# A Nanobody on a Methionine-Lined Helical Face

Let us begin with a methionine. It sits midway along a helix, its side chain long, flexible and greasy, with lysines, a glutamine and an aspartate close by. Anything that binds here must cover the grease and still satisfy the charges around it. The target is a bacterial nucleoid-associated protein of the YbaB/EbfC family.

Target sequence: MLDKMKELWEMKRQMDEIKKELDAVTLESEDNYVRVGISGSQEIKSVFIKVELPSADKAKLEASLAETINRAVKQSQKAAAEKMSKLSGFKLPGQA

That methionine is Met15. Met11 lies one helical turn before it, and Met84, from another helix, completes the greasy patch. Around them sit Lys4, Glu7, Lys12, Gln14, Asp16 and Lys19, with a polar loop at Ser41 and Gln42.

The binder was a nanobody, a single antibody domain that reaches its target mainly through three loops, CDR1, CDR2 and CDR3. Its residues are numbered straight along the chain, not by an antibody scheme.

Starting nanobody: EVQLVESGGGLVQAGGSLRLSCVASGILLEINLLAWYRQPPGNERDWVATIFRGRTLYADSVKGRFTVSRDNAKNTLYLQMNSLEPEDTATYYCWDYLYNIWGQGTLVTVSS

Modelled complex:
């Protein structure tokens, strides 16, 4: 039981380091209305509305945001796949 | 979109075998920490097995009977279940650590 927990914690720690590297990847997607920042781990980092809110068409803004977020997610997945492909090499225990 | 889809569940006699599949899309399984869980009827989800890179861990209740494996070319996680017992009856889920995503589950029923 304790040996399983130690090995699971080691696996989680190694995966957390990979996640940290993906978090450091920063991507942006935008259109005429919004700009969305996203990490390689698919965390939304920022949303910026480019238009003046009092004069903005709410329906167009909402549609633009959904579309831009979806593009950001796809970009994040592509970047993560590329980075994880480069990290797919085997690491030997005890070597850094 | 990141997605996990389980399949391979069904009705099987005690002592029988089944192989479950979990197909992943949008992520690479090779370096992801992946697990199988199961939820018996009326109970909470229990951990079954974990695979990370070349290392595997099993719950005591399934060790020696179940084998987790991964086919990187197909981006698919497997659970080979042998010597099934009625107590193995549950909905089986795959789960990934990176995105914290669960599949929809696949039902395994083991009759006595």
């Amino acid at each position: 039981m304790l040996d399983k927990m130690k090995e699971l914690w080691e696996m989680k720690r190694q995966m957390d380091e990979i996640k940290k590297e993906l978090d450091a990847v920063t991507l942006e997607s935008e259109d005429n209305y919004v700009r969305v920042g996203i990490s390689g781990s698919q965390e939304i980092k920022s949303v910026f509305i480019k238009v003046e809110l009092p004069s903005a068409d709410k329906a167009k803004l909402e549609a633009s945001l959904a579309e831009t977020i979806n593009r950001a997610v796809k970009q994040s997945q592509k970047a993560a796949a590329e980075k994880m492909s480069k990290l797919s090499g085997f690491k030997l225990p005890g070597q850094a | 979109e990141v997605q996990l889809v389980e399949s391979g569940g069904g009705l099987v006699q005690a002592g029988g075998s089944l192989r479950l599949s979990c197909v992943a899309s949008g992520i690479l399984l090779e370096i992801n920490l992946l697990a199988w869980y199961r939820q018996p009827p009326g109970n909470e989800r229990d951990w079954v097995a974990t695979i990370f890179r070349g290392r595997t861990l099993y719950a005591d209740s399934v060790k020696g009977r179940f084998t987790v494996s991964r086919d990187n070319a197909k981006n698919t996680l497997y659970l080979q279940m042998n010597s099934l017992e009625p107590e193995d009856t549950a909905t089986y889920y795959c789960w990934d650590y990176l995105y914290n995503i669960w599949g929809q589950g696949t039902l395994v029923t083991v009759s006595s």

In the starting model, four binder residues met at Met15: Leu33 from CDR1, Phe52 from CDR2, and Tyr97 and Leu98 from CDR3. At the edge, the binder's Asp60 paired with the target's Lys4.

One caution covers everything that follows: the structures and the effects on binding were all computed by a structure prediction model, and none was measured at the bench. Each mutant was compared with the working design, the best so far, and replaced it only if it ranked higher.

## Ile31Gly

The first substitution was in CDR1. Ile31 packed against the target's Met84, and glycine removed its side chain entirely. What would that cost?

Almost nothing: the mutant ranked level with the working design, which stayed as it was. Gly31 only grazed Met15 and Met84. The isoleucine had leaned on a single target residue, so there was probably little to lose.

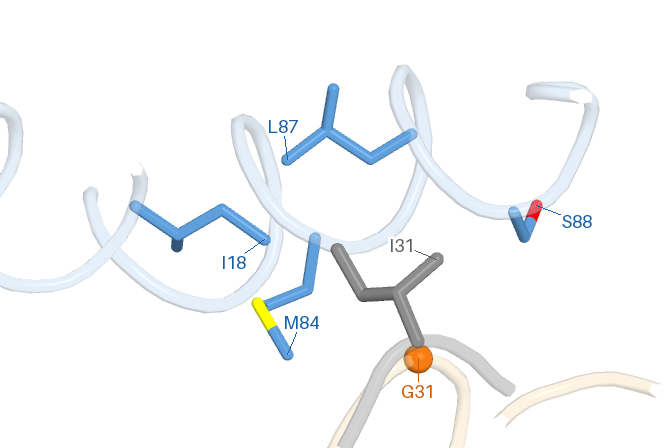
Ile31Gly, with the old side chain in gray, the new one in orange and the target's Ile18, Met84, Leu87 and Ser88 in blue. These views use one predicted model apiece and draw its polar contacts as dashes; a bond that most other predictions lack is treated as absent in the text.

## Leu98Tyr

Next came the middle of CDR3. Leu98 sat among the target's Met15, Lys19, Leu22 and Met84. Tyrosine offered a larger, aromatic side chain with a hydroxyl at its tip.

The calculation disfavored it, and the leucine stayed. The model did not settle on a trustworthy placement for the mutant, so there were no new contacts to read and no clear reason to offer.

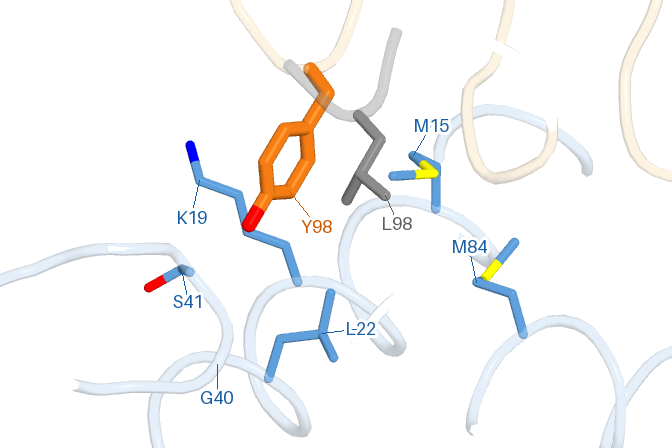
Leu98Tyr, shown with the target's Met15, Lys19, Leu22, Gly40, Ser41 and Met84.

## Leu57Gly with Tyr97Arg

This mutant carried two substitutions. In CDR2, Leu57 covered Lys4, Glu7, Leu8 and Met11 and became glycine. In CDR3, Tyr97 packed on Lys12, Met15 and Asp16, hydrogen-bonded to Lys12 and Asp16, and became arginine.

The pair ranked lower and was dropped. Again no reliable pose emerged. Glycine gave up a broad greasy contact, and arginine brought positive charge near Lys12. Either could have hurt, and the pair cannot tell us which did.

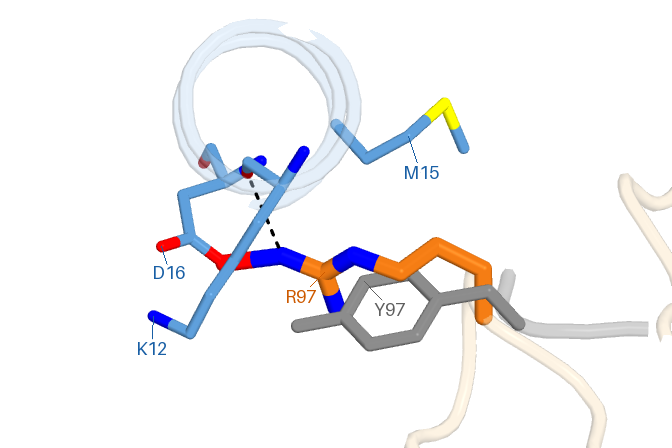
Tyr97Arg, shown with the target's Lys12, Met15 and Asp16.

## Asn32Ile with Leu33Val

Back in CDR1, two neighbors changed together. Asn32 only brushed Met15, while Leu33 packed on Met11 and Met15. They became isoleucine and valine.

The mutant was disfavored, and the working design stood. Its binding pose was uncertain. Valine is shorter than leucine, so weaker cover over the two methionines is a fair inference, though the isoleucine may have contributed.

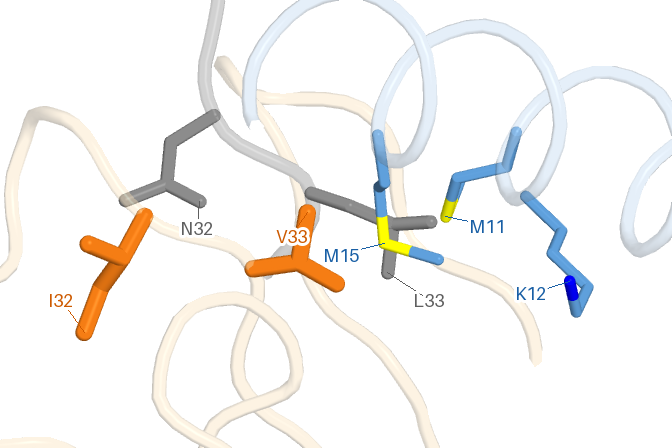
Leu33Val and Asn32Ile, shown with the target's Met11, Lys12 and Met15.

## Asn32Arg with Phe52Arg

Asn32 came up again, this time with Phe52 of CDR2, which packed on Met11, Gln14 and Met15. Both became arginine. Consider the wager: two positive charges facing a methionine patch, one of them replacing an aromatic ring.

The calculation favored it, and this pair became the working design. Arg32 now packed on Met84. Arg52 kept its packing on Met11 and Met15 and added a hydrogen bond to Gln14. Arginine has a long, partly greasy chain with a polar end, which plausibly suited methionines with a glutamine beside them. The two were never separated, so they share the credit.

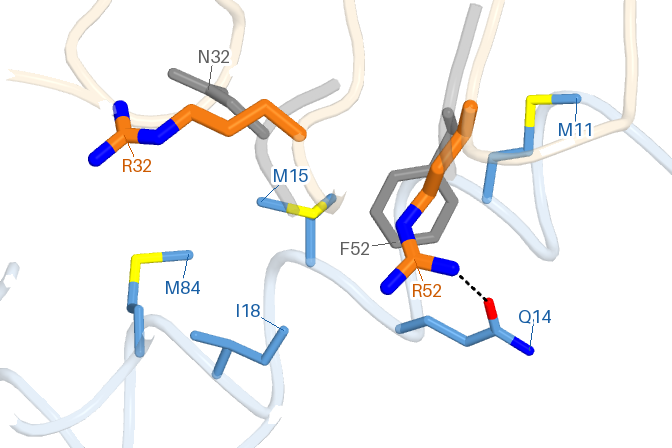
Phe52Arg and Asn32Arg, shown with the target's Met11, Gln14, Met15, Ile18 and Met84.

## Arg32Trp with Tyr97Trp

Now the new Arg32, resting on Met84, became tryptophan. So did Tyr97, which packed on Lys12, Met15 and Asp16 and hydrogen-bonded to Asp16.

This mutant ranked far lower, and both original residues were kept. The model could not place it with confidence. Tryptophan is bulkier than tyrosine and lacks its hydroxyl, which may have mattered beside Asp16, but the loss of Arg32 is tangled into the same result.

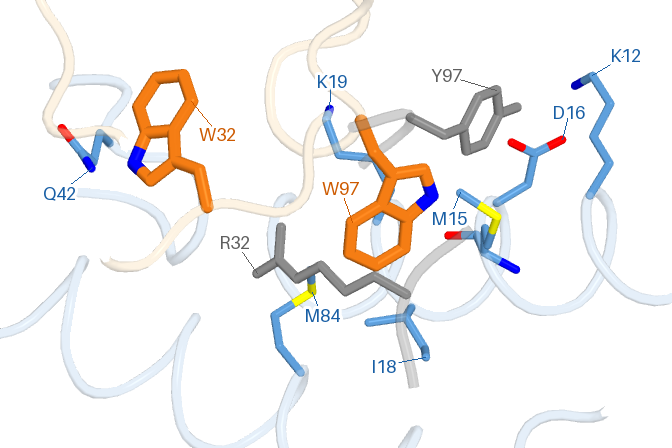
Tyr97Trp and Arg32Trp, shown with the target's Lys12, Met15, Asp16, Ile18, Lys19, Gln42 and Met84.

## Tyr99Phe

This substitution removed a single hydroxyl. Tyr99, in CDR3, packed on the target's Gln42, and phenylalanine kept the ring.

The mutant ranked lower, so the tyrosine stayed. Phe99 made only glancing contact with Gly40, Gln42 and Ala80. A ring without a polar group is probably a poorer partner for this polar loop.

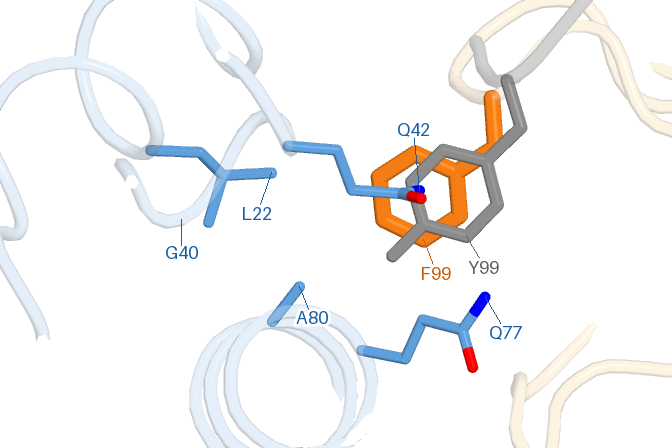
Tyr99Phe, shown with the target's Leu22, Gly40, Gln42, Gln77 and Ala80.

## Leu98Tyr, again

The earlier substitution returned, now beside Arg32 and Arg52. In this working design Leu98 packed on Met15, Lys19 and Met84. Had the new surroundings changed the answer?

They had not helped: the mutant ranked far lower, a heavier penalty than before, and Leu98 remained. With no dependable pose for Tyr98, the contacts gave no explanation.

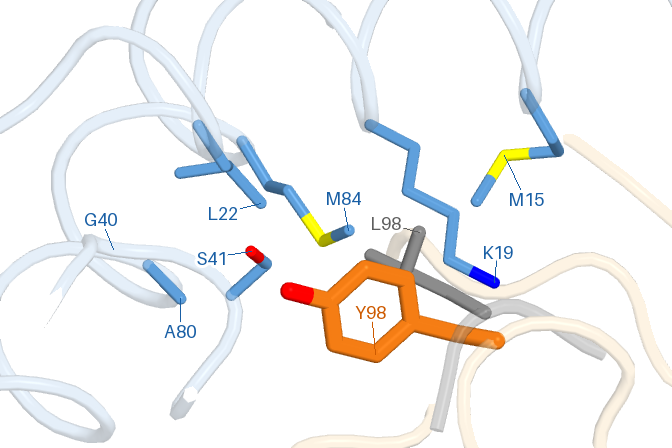
Leu98Tyr beside Arg32 and Arg52, shown with the target's Met15, Lys19, Leu22, Gly40, Ser41, Ala80 and Met84.

## Leu28Ile with Tyr99Phe

Tyr99Phe also came back, this time with a change at the start of CDR1. Leu28 packed on Ser85, Phe90, Lys91 and Leu92 of the target and became isoleucine. Tyr99 still packed on Gln42.

The pair was disfavored and not carried forward. Ile28 lost its old partners and just grazed Ala81, while Phe99 packed on Ser41. Phe99 had already ranked lower alone, and once more it offered the loop no hydroxyl. How much Ile28 added is unknown.

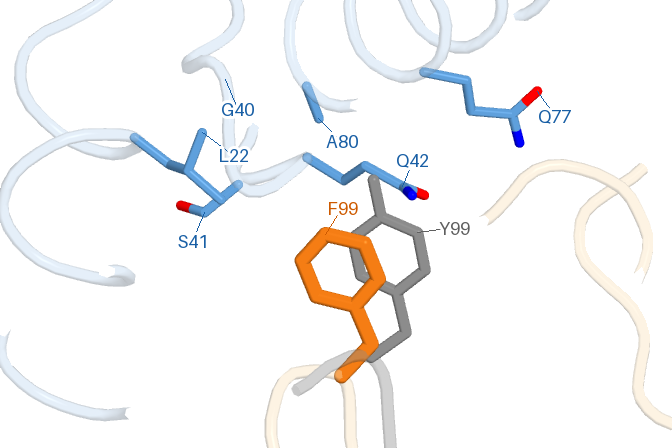
Tyr99Phe from the pair with Leu28Ile, shown with the target's Leu22, Gly40, Ser41, Gln42, Gln77 and Ala80.

## Ile31Gly, again

Another return, again in a changed setting. Ile31 now packed on Met84 and Ser88, and glycine would strip that away.

This time the mutant ranked higher and became the working design. Gly31 itself barely met Met15, Met84 and Ser85, but the whole pose shifted. The backbone of the binder's Gly26 gained hydrogen bonds to Gln42 and Gln77, and Leu28 moved onto Gln77. Val2 and Tyr99 lost their packing. The likely benefit lay in that rearrangement, since glycine has no side chain to contribute.

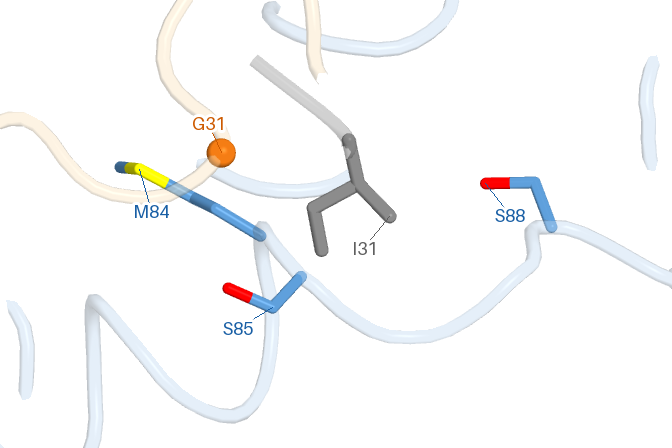
Ile31Gly beside Arg32 and Arg52, shown with the target's Met84, Ser85 and Ser88.

## Leu98Tyr, a third time

With the pose shifted, Leu98 packed on just Met15 and Lys19. Tyrosine was tried there once more.

It ranked far lower, and leucine held its place. As before, the model offered no firm placement, and the contacts could not say why.

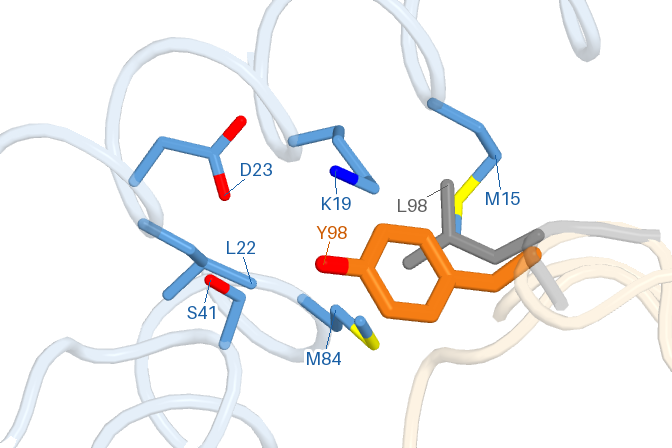
Leu98Tyr laid onto the earlier design's pose, shown with the target's Met15, Lys19, Leu22, Asp23, Ser41 and Met84.

## Leu28Arg

Leu28, which now packed on Gln77 and Ala81, became arginine. Arginine had entered the working design twice already, so this was a fair test of whether it would suit a third place.

The calculation strongly disfavored it, and Leu28 stayed. The predicted complex lost its definition. The simplest inference is that a charged side chain was a poor exchange for a greasy one next to Ala81.

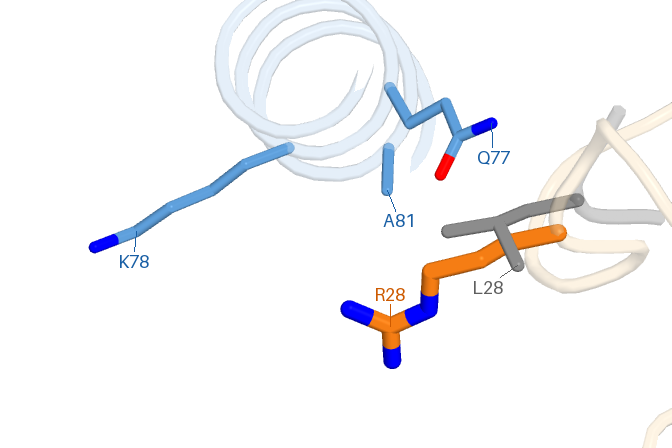
Leu28Arg, shown with the target's Gln77, Lys78 and Ala81.

## Leu57His with Leu98Met

Two leucines changed together. Leu57 packed on Glu7, Leu8 and Met11 and became histidine. Leu98 packed on Met15 and Lys19 and became methionine.

The mutant ranked far lower and was set aside, with no credible pose to examine. Histidine is more polar than leucine, a doubtful match for Leu8 and Met11. Methionine is still greasy, so its part is harder to judge.

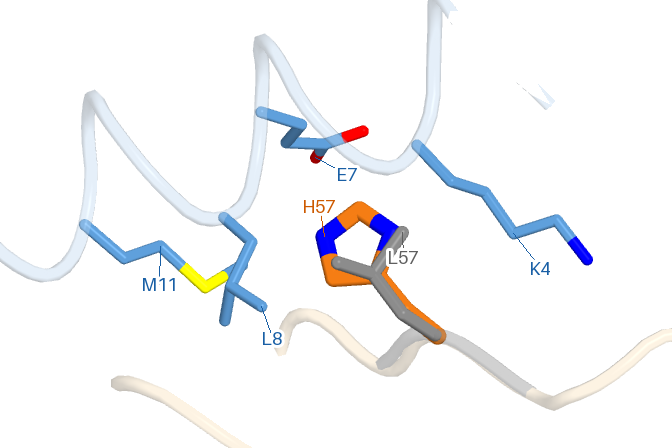
Leu57His laid onto the earlier design's pose, shown with the target's Lys4, Glu7, Leu8 and Met11.

## Arg53Ala with Arg55Val

Here CDR2 gave up two arginines. Arg53 packed on Ser85 and Leu87, and its side chain hydrogen-bonded to the backbone of Lys86. Arg55 formed a salt bridge with Glu7 and packed on Met11. They became alanine and valine.

The result ranked far lower, and both arginines were retained. The interface was no longer predicted with confidence. Neither replacement carries a charge or can form a side-chain hydrogen bond, so losing those polar ties is the likely reason, shared between the two positions.

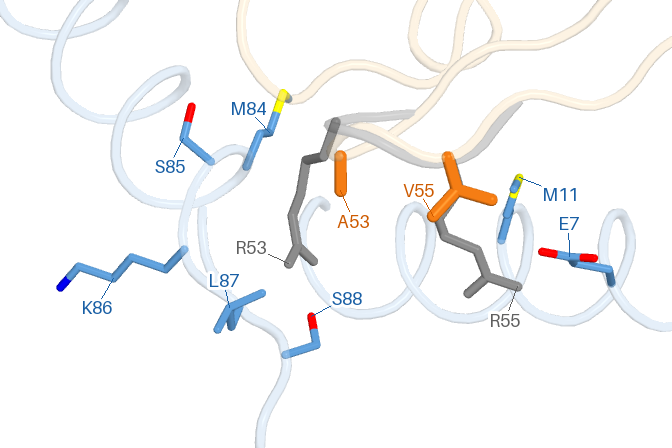
Arg53Ala and Arg55Val laid onto the earlier design's pose, shown with the target's Glu7, Met11, Met84, Ser85, Lys86, Leu87 and Ser88.

## Gly54Thr with Leu98Tyr

Leu98Tyr appeared yet again, now with a companion. Gly54, in CDR2, had no steady contact with the target and became threonine. Leu98 still packed on Met15 and Lys19. Given its history, what would you have guessed?

The pair ranked higher and became the working design. Tyr98 packed on Met15, Lys19, Leu22 and Met84 and hydrogen-bonded to Ser41, while Tyr99 gained a side-chain hydrogen bond to that residue's backbone. Tyrosine's ring and hydroxyl fit this mix of greasy and polar neighbors. Yet Thr54 touched nothing steadily, and Leu98Tyr alone had failed in this same working design. The contacts don't explain what threonine added, so the gain belongs to the pair.

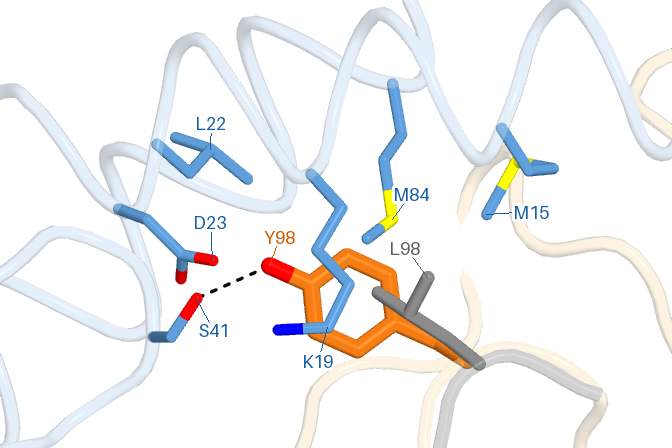
Leu98Tyr from the pair with Gly54Thr, shown with the target's Met15, Lys19, Leu22, Asp23, Ser41 and Met84.

## Tyr98Phe

This substitution isolated the hydroxyl of the new tyrosine. Tyr98 had its four packing partners and the hydrogen bond to Ser41, and phenylalanine kept only the ring.

The mutant ranked lower, and Tyr98 stayed. Phe98 still packed on Lys19, Leu22, Ser41 and Met84, but the hydrogen bond was gone, as was the contact with Met15. The missing hydroxyl is the natural suspect.

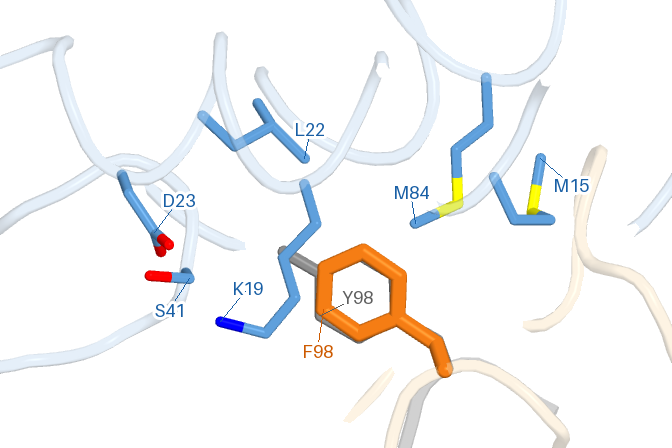
Tyr98Phe, shown with the target's Met15, Lys19, Leu22, Asp23, Ser41 and Met84.

## Arg55Leu with Tyr97Thr

Arg55, in its salt bridge with Glu7, became leucine. Tyr97, packed on Lys12, Met15 and Asp16 and hydrogen-bonded to Asp16, became threonine.

The calculation disfavored the mutant heavily, and the working design was unchanged. No convincing pose was found. Leucine cannot pair with Glu7, and threonine keeps a hydroxyl but loses the ring. Both losses are plausible causes, and they were not separated.

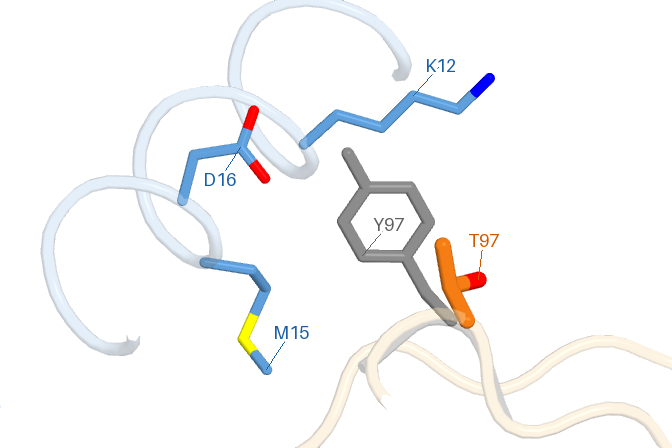
Tyr97Thr laid onto the earlier design's pose, shown with the target's Lys12, Met15 and Asp16.

## Gly31Ala with Thr50Ile

The last mutant put a small side chain back at position 31, where glycine barely met Met15, Met84 and Ser85. It also turned Thr50 of CDR2, which packed on Leu8, into isoleucine.

It ranked far lower and was not adopted. The pose was unresolved, and the earlier contacts give no clear reason, since isoleucine is greasy enough for Leu8.

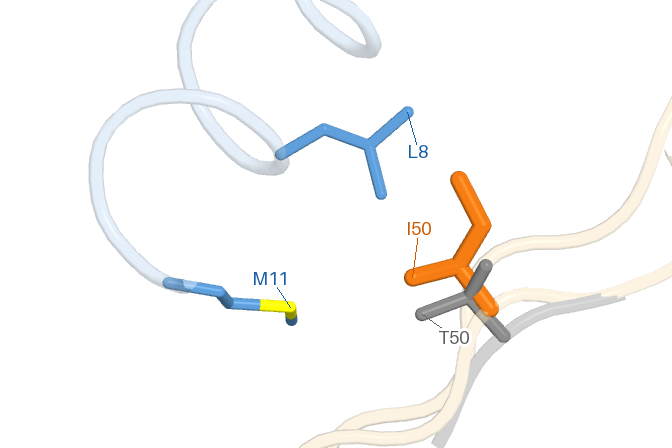
Thr50Ile laid onto the earlier design's pose, shown with the target's Leu8 and Met11.

## The design that remained

The best design was therefore the one with Gly31, Arg32, Arg52, Thr54 and Tyr98. It ranked far higher than the starting nanobody, though the model's confidence in its interface was only moderate.

Final nanobody: EVQLVESGGGLVQAGGSLRLSCVASGILLEGRLLAWYRQPPGNERDWVATIRRTRTLYADSVKGRFTVSRDNAKNTLYLQMNSLEPEDTATYYCWDYYYNIWGQGTLVTVSS

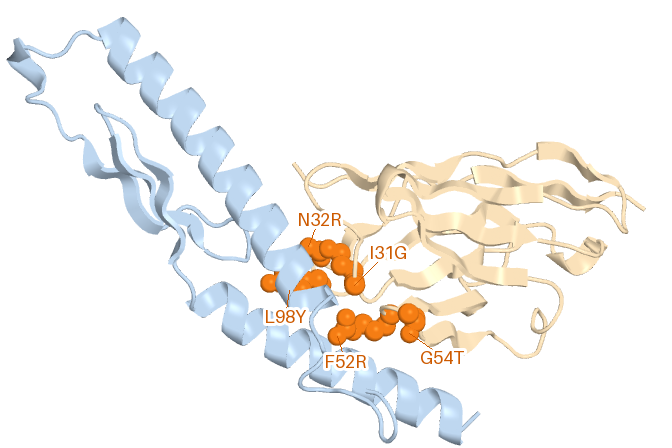
The whole final complex, with the target in pale blue, the binder in pale orange and the side chains that differ from the start as orange spheres.

## What this target wants from a binder

The predictions favored a binder that covered the methionines and answered the polar groups around them.

At the center, position 98 was best served by tyrosine, whose ring met Met15, Leu22 and Met84 while its hydroxyl reached Ser41. Phenylalanine ranked lower there. The caveat is that tyrosine succeeded only alongside Thr54. Next door, Tyr97 offered a ring to Met15 and a hydrogen bond to Asp16. Arginine, tryptophan and threonine all appeared in disfavored mutants, always with a second change. Tyr99 should keep its hydroxyl near the Ser41 loop, since phenylalanine ranked lower both alone and in a pair.

Positions 32 and 52 appeared to suit arginine, lying along the methionines, though that rests on a joint result. Arg55 faced Glu7 and Arg53 reached the Ser85 to Leu87 stretch. Greasy replacements at 55, and alanine at 53, featured only in mutants that ranked far lower.

Leucine looked right at 28, where arginine alone was strongly disfavored. It also looked right at 33 and 57, with less certainty, because those positions changed only in pairs. Glycine at 31 was neutral at first and favorable later, a reminder that a substitution's value depends on its surroundings.

What the predictions warn against, then, is charge at position 28, rings without hydroxyls at 98 and 99, and the loss of arginine's charge opposite Glu7. Whether any of these nanobodies truly binds remains a question for the laboratory.